Interviewer: The target is a BLUF domain-containing protein from an unclassified Methylophilus. The site spans a helix and neighbouring strands, and the binder is an antibody Fv.

Target: MKFVLYTSALDQSKYDPSIVSDIIRHARKQNVKHSITGVLLFDGSTFTQYIEGQADGVDRLMEKILLDERHNRVFIITVGATQTRLYDKWELGYIDLTSQASDPKNIISKKDLNVKAFHKLIDRFVVG

Starting design: VH: EVQLVESGGGLVKPGGSLKLSCAASGFTFRIYGMSWVRQTPEKRLELVAHIDRDGDETYYPDTVKGRFTISRDNAKNTLYLQMSSLKSEDTAMYYCTRGYFDLYTLQYWGQGTTLTVSS VL: DIVMTQSHKFMSTSVGDRVSITCKASQDINQWLAWYQQRPGQSPKLLIYSANVRQTGVPDRFTGSGSGTDFTFTISSVQAEDLAVYYCQQAYSASTTFGGGTKLEIK

Structure prediction before any mutation:
């Protein structure tokens, strides 16, 4: 299996509270379809997502994400091999930092983010 | 299946110009970064040019900057390399390569097309 | 530019042996290291990317390891068809660069 850790941006000019829930709902459906598990973290403007599964399923999902016009500025932080699923309970776990942290946009540093740091970060918050 | 087919190589005199093309098929071209990589007669591999999936950002090493221009036509699934002011050290096999999405890992390579720059 | 160094230009081995090829980066490139195989008369073929991820269709005998500046490519049990030149590449930035290659010869 492999994993991908990536970010994307919500278009701030089109922000509506229902847009984030719609994105999560569609992502969960796609994850089931491709046998993907993972977790998504939202800081108010940027999504950070970890997805894991078989290599072909992960790549097909990434193709759909890159073709999806609702997201912009998709950026792959890292790709790696994995032997087991870390989030096998979740089609997509969700963490809203805007409701759980005092300074949500300063919690994640793209330059220093790796998969180990990301998983440690996830452990600090309630997954919905 | 992913296919990359280069064309346009040949024999050119120093100072000359040549345009390479790469026809892509078997994948959604517009979501991948693309590169030209050359292999010298000494078998060294060198990046020649990189272009992002939208064509908005390009990269050239100093050895070719100002002389070579990478471009793409996402409607035609074609990558291009316009070369000018050619030098003997540009003699190489030129490969069209597809990145892993927007990363610089070169997942697929074409068969190559040969450029020879000689008096 | 980030310089990629493969200390051995040639290596000789026998079928069934374990062989390792090394690559050193002049600066920290995290895990952004790829390995390519070029058989005689063929284009390069990606084997390993992100230091340790096998490309689809690549046999399990090919593995990669390392991070930062020091990277290793290993063939656990060499086959006759593994006669090739092996190149490392830093994929850390758009200014990607390659090692000089290591030619594996089968005896």

How should I read the results?

Designer: Every structure and outcome here is predicted, with no binding measurements behind it. Numbering is sequential along each chain. Antibody residues are labelled heavy or light; unlabelled ones are the target's.

Interviewer: Heavy T28 and R30 graze L67, heavy Y100 hydrogen-bonds to K2 and D59, and light V53 rests on G80 and A81. Does heavy T28Y/R30M/Y100S with light V53R improve or worsen binding?

Designer: It is predicted to worsen it greatly. No reliable pose emerges. Losing the tyrosine's bonds may matter, but no mutation is isolated.

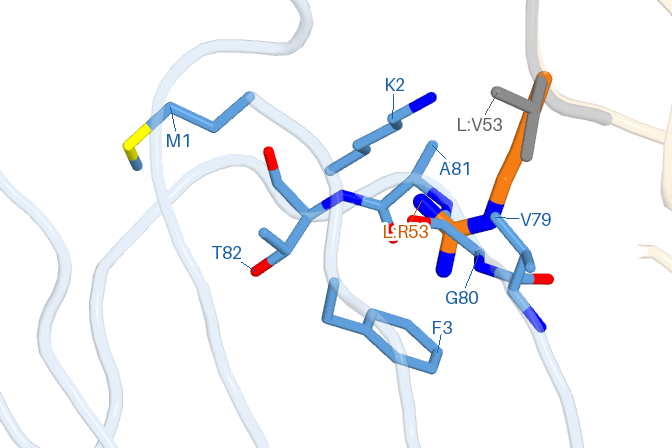
Light V53R overlaid on the earlier pose near G80 and A81, with the old side chain gray, the new orange and target residues blue. These views use one predicted model apiece and draw its polar contacts as dashes; the text follows the consensus of the predictions, so the two can differ.

Interviewer: Heavy T28 skims L67, while heavy I31 touches E63, L66 and L67. Would heavy T28N/I31V raise or lower binding relative to the baseline, our best design so far?

Designer: Neither, by prediction, so the baseline stays. The asparagine hydrogen-bonds to E63, while the smaller valine keeps only the leucines, perhaps an even trade.

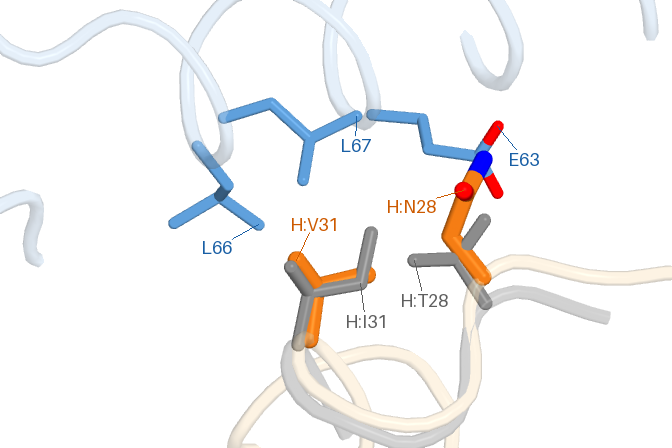
Heavy T28N/I31V beside E63, L66 and L67.

Interviewer: Light Y49 hydrogen-bonds to K2, and light S50 to V79's backbone. Heavy D102 grazes V74 and I76, and light T56 grazes D56. How does heavy D102E with light Y49N/S50V/T56Y stack up?

Designer: Far behind in predicted binding, without a dependable pose. Valine lacks serine's bonding hydroxyl, which could contribute.

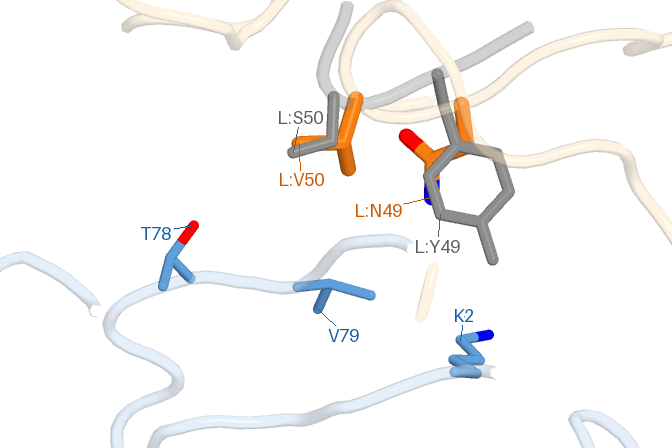
Light Y49N/S50V near K2, T78 and V79.

Interviewer: Heavy T28N/I31V/D56I/D102N revisits the pair by the helix. Heavy D56 has no steady contact, and heavy D102 only brushes the target. Does binding improve or worsen?

Designer: It improves in the prediction, making this the baseline. Heavy N28 bonds to E63, heavy V31 touches both leucines, and heavy I56 makes no steady contact. Heavy N102 lies against F75 and I76 and bonds to I76's backbone. Its amide can donate a hydrogen bond, unlike aspartate, though the gain could also involve heavy D56I.

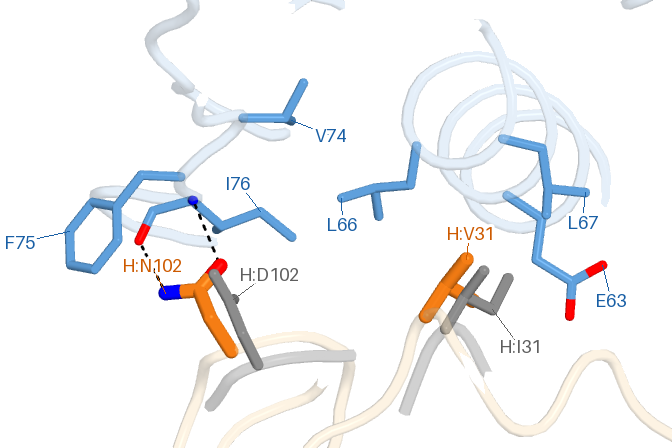
Heavy I31V/D102N with L66, L67, F75 and I76.

Interviewer: Heavy F101 nestles among M62, E63, L66 and I76, while heavy Y100, light Y49 and light S50 supply hydrogen bonds. Would heavy Y100F/F101T with light Y49V/S50A raise or lower binding?

Designer: Lower it sharply, the predictions say. The pose is uncertain, but removing three bonding hydroxyls and a well-packed ring is plausibly costly.

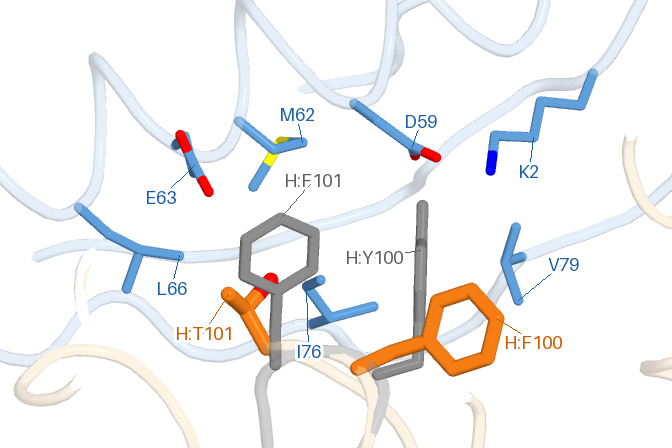
Heavy Y100F/F101T overlaid on the earlier pose near K2, D59, M62 and I76.

Interviewer: Heavy N102 holds I76's backbone, and light A51 has no steady contact. How does heavy N102D with light A51T compare with the baseline?

Designer: Roughly level in predicted binding, so neither is kept. The aspartate loses that bond and merely brushes V74. The contacts don't explain the tie, which cautions against crediting asparagine alone for the earlier gain.

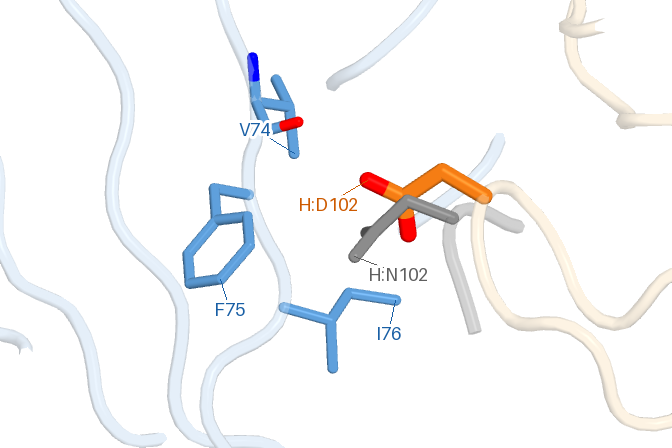
Heavy N102D beside V74, F75 and I76.

Interviewer: Heavy L103 leans on I76. Does heavy L103F improve or worsen binding?

Designer: It worsens predicted binding greatly. The ring touches I76 and T78, but heavy N102 loses its packing against F75 and I76. The extra bulk probably displaces its neighbour.

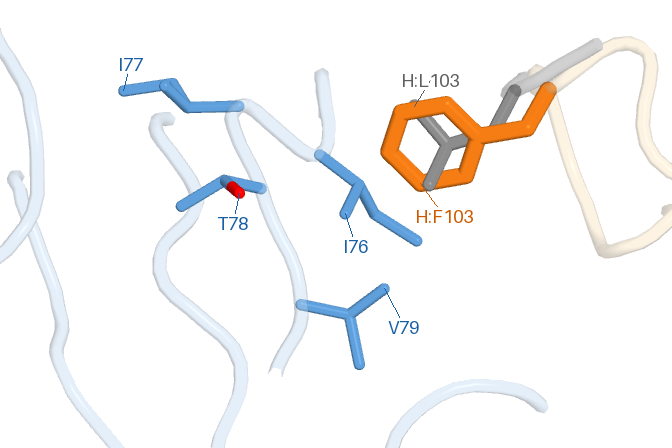
Heavy L103F along I76, I77, T78 and V79.

Interviewer: Heavy V31 touches the helix leucines, and heavy Y100, F101 and N102 bridge helix and strand. Would heavy V31L/Y100I/F101S/N102Y raise or lower binding?

Designer: It is expected to lower it. Heavy Y102 takes over the bonds to K2 and D59, and heavy L31 touches E63 and L67. However, heavy I100 loses steady contact and heavy S101 scarcely reaches the helix. One ring apparently cannot replace two.

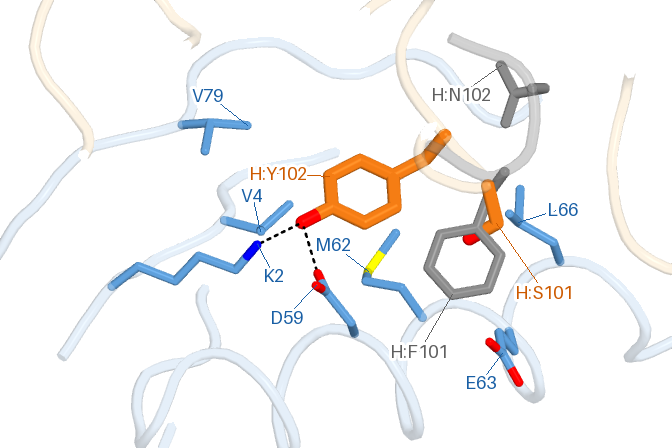
Heavy F101S/N102Y near K2, D59 and M62, with the old binder overlaid on the new pose.

Interviewer: Heavy N28, Y100 and N102 and light S50 all hydrogen-bond to the target. How does heavy N28H/Y100W/N102L with light S50T stack up?

Designer: Behind the baseline, as modelled. Heavy W100 keeps the bond to D59, but heavy H28 only packs against E63 and L67, heavy L102 shifts to L66 and V74, and light T50 grazes V79. The lost hydrogen bonds may outweigh the new packing.

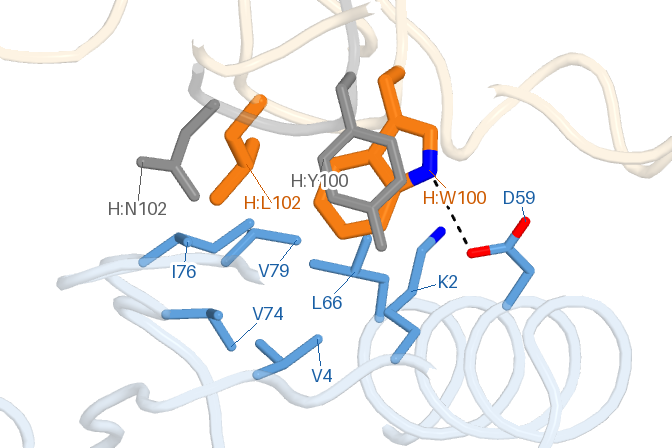
Heavy Y100W/N102L among D59, L66, V74 and I76.

Interviewer: Heavy N28 bonds to E63, heavy Y100 and light Y49 to K2, and light S50 to V79. Does heavy N28D/Y100W with light Y49E/S50W improve or worsen binding?

Designer: Predicted binding is much worse, with no trustworthy pose. Aspartate may repel E63, and tryptophan may not fit the serine's space.

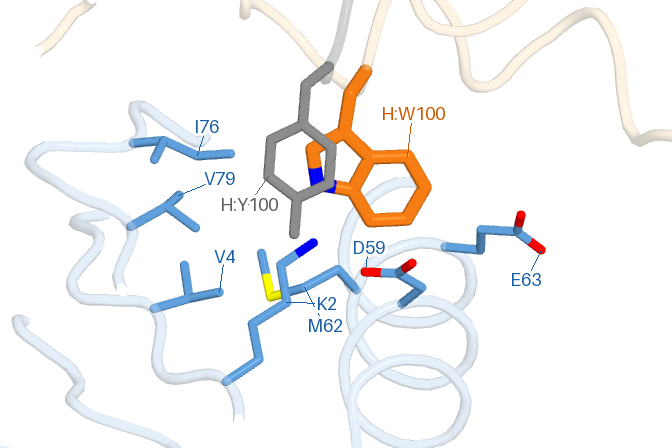
Heavy Y100W near K2, D59 and V79.

Interviewer: Heavy R30 now rests against L67. Would heavy R30K raise or lower binding?

Designer: Neither; the prediction is level, and arginine stays. Lysine also touches L67, presumably because both offer a long hydrocarbon stem.

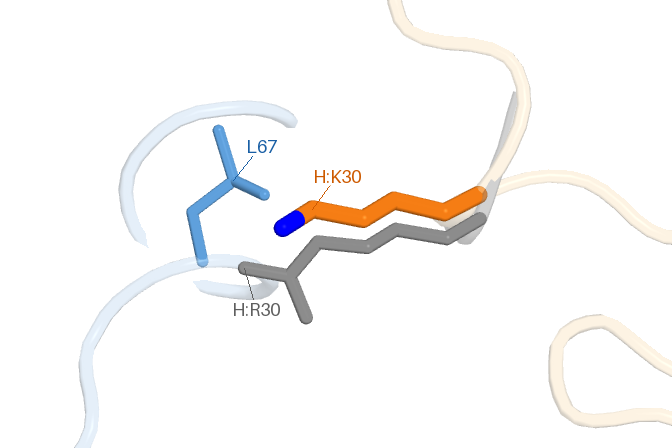
Heavy R30K beside L67.

Interviewer: Neither heavy T105 nor light N30 steadily contacts the target. How does heavy T105I with light N30D compare?

Designer: Ahead on predicted binding, so this candidate becomes the baseline. Heavy I105 brushes V79, and light D30 still lacks steady contact. Heavy L103 gains packing against V79, while heavy Y100 loses its bond to K2. Better nonpolar cover of V79 may help, but the two mutations aren't separated.

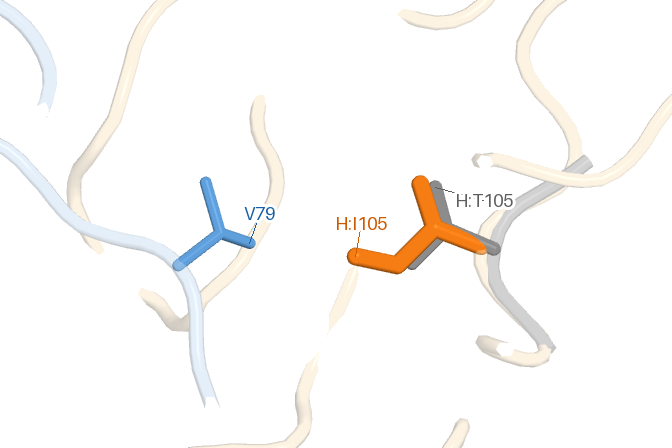
Heavy T105I beside V79.

Interviewer: Heavy V31 touches L66 and L67, and heavy F101 sits between the helix and I76. Does heavy V31Y/F101I improve or worsen binding?

Designer: It worsens computed binding. Heavy Y31 bonds to L66's backbone, but heavy I101 loses M62 and E63, and heavy N28 also lets go of E63. Isoleucine may underfill the ring's space, while tyrosine may shift its own loop.

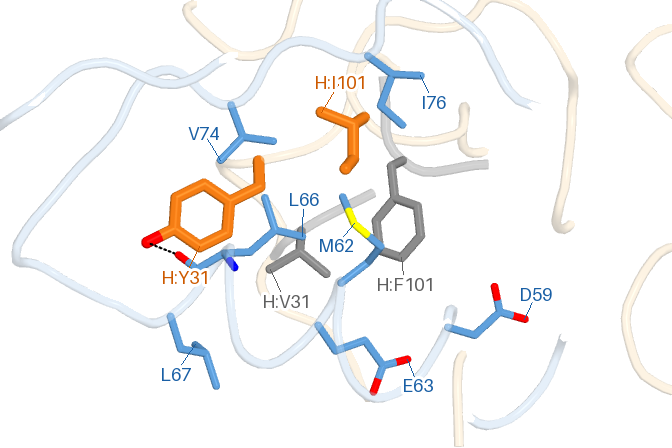
Heavy V31Y/F101I with M62, E63, L66 and I76.

Interviewer: Heavy R53 bonds to L66's backbone, heavy Y100 to D59 and heavy N102 to I76's backbone, while heavy I105 skims V79. Would heavy R53T/Y100M/N102S/I105V raise or lower binding?

Designer: A steep drop is predicted. Heavy S102 just grazes I76, and the other three have no steady contact. The replacements probably lack the reach or chemistry for those bonds.

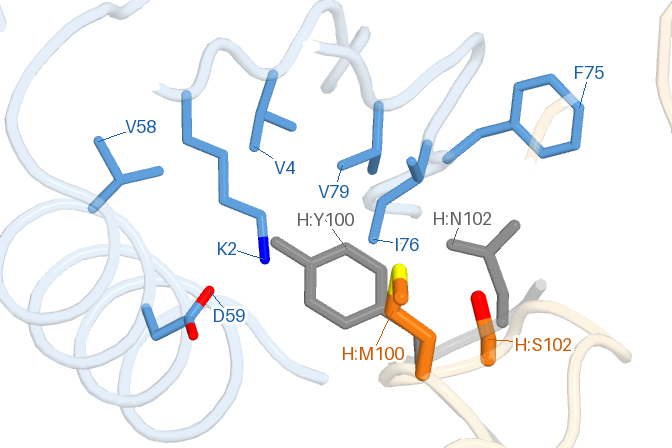
Heavy Y100M/N102S near D59, F75 and I76.

Interviewer: Light W32 lies against I77 and T78. How does light W32G stack up?

Designer: Ahead in predicted binding, and it joins the baseline. Glycine makes no steady contact, but heavy L103 now reaches T78. Removing the bulky ring may let that leucine settle along the strand.

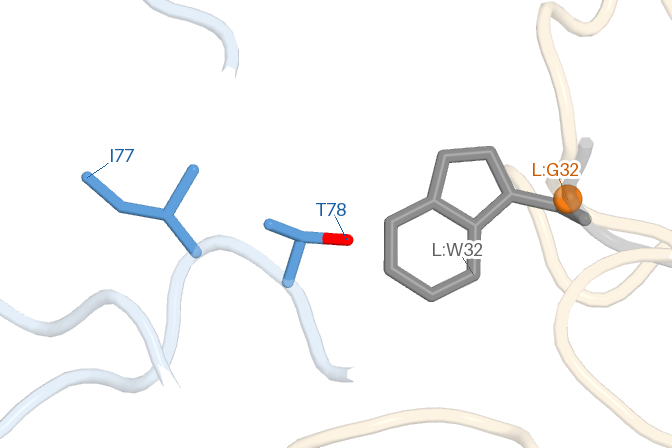
Light W32G beside I77 and T78.

Interviewer: Heavy L103 now spans I76, T78 and V79, which heavy I105 also brushes. Does heavy L103I/I105L improve or worsen binding?

Designer: It is predicted to worsen it. Heavy I103 retains only I76, and heavy L105 has no steady contact. These side chains are isomers, so their branching likely matters.

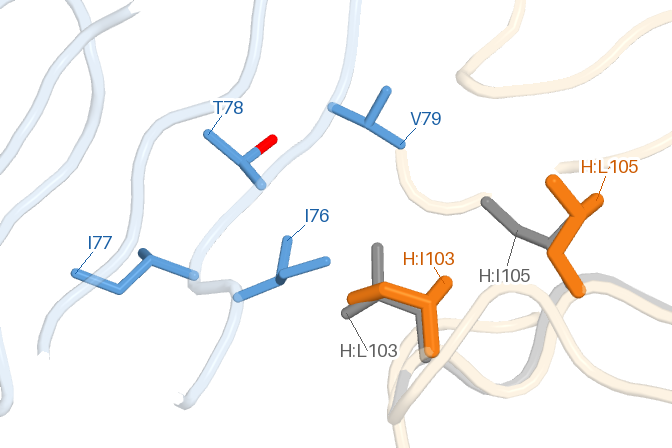
Heavy L103I/I105L along I76, T78 and V79.

Interviewer: Which design is best overall?

Designer: The one carrying heavy T28N/I31V/D56I/D102N/T105I and light N30D/W32G. Its predicted binding is far better than the start's, and its interface is confidently modelled.

Final design: VH: EVQLVESGGGLVKPGGSLKLSCAASGFNFRVYGMSWVRQTPEKRLELVAHIDRDGIETYYPDTVKGRFTISRDNAKNTLYLQMSSLKSEDTAMYYCTRGYFNLYILQYWGQGTTLTVSS VL: DIVMTQSHKFMSTSVGDRVSITCKASQDIDQGLAWYQQRPGQSPKLLIYSANVRQTGVPDRFTGSGSGTDFTFTISSVQAEDLAVYYCQQAYSASTTFGGGTKLEIK

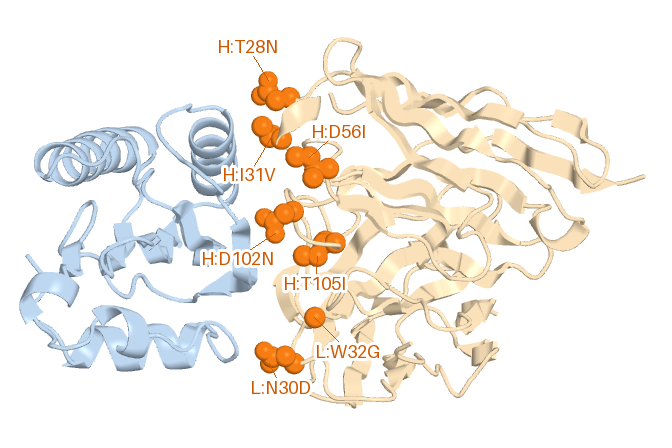
The final complex, with the target pale blue, the binder pale orange and mutated side chains as orange spheres.

Interviewer: What does this target want from a binder?

Designer: The predictions favor a heavy CDR3 loop that bridges helix and strand. Heavy Y100 offers a ring and a hydrogen bond to D59, and heavy F101 a nonpolar ring among M62, L66 and I76. Every candidate replacing either falls behind, though always with other mutations. Heavy position 103 favors leucine along the strand. Heavy N102 bonds to I76's backbone, although a candidate with aspartate there is level.

Around that core, heavy N28 and Y32 bond to E63, heavy R53 to L66's backbone, light Y49 to K2, and the small light S50 to V79's backbone. Heavy V31 and light V53 add compact nonpolar packing. The predictions also favor glycine over tryptophan at light 32, and heavy T105I paired with light N30D. They argue against phenylalanine at heavy 103, shrinking the central rings, or stripping several hydrogen bonds at once.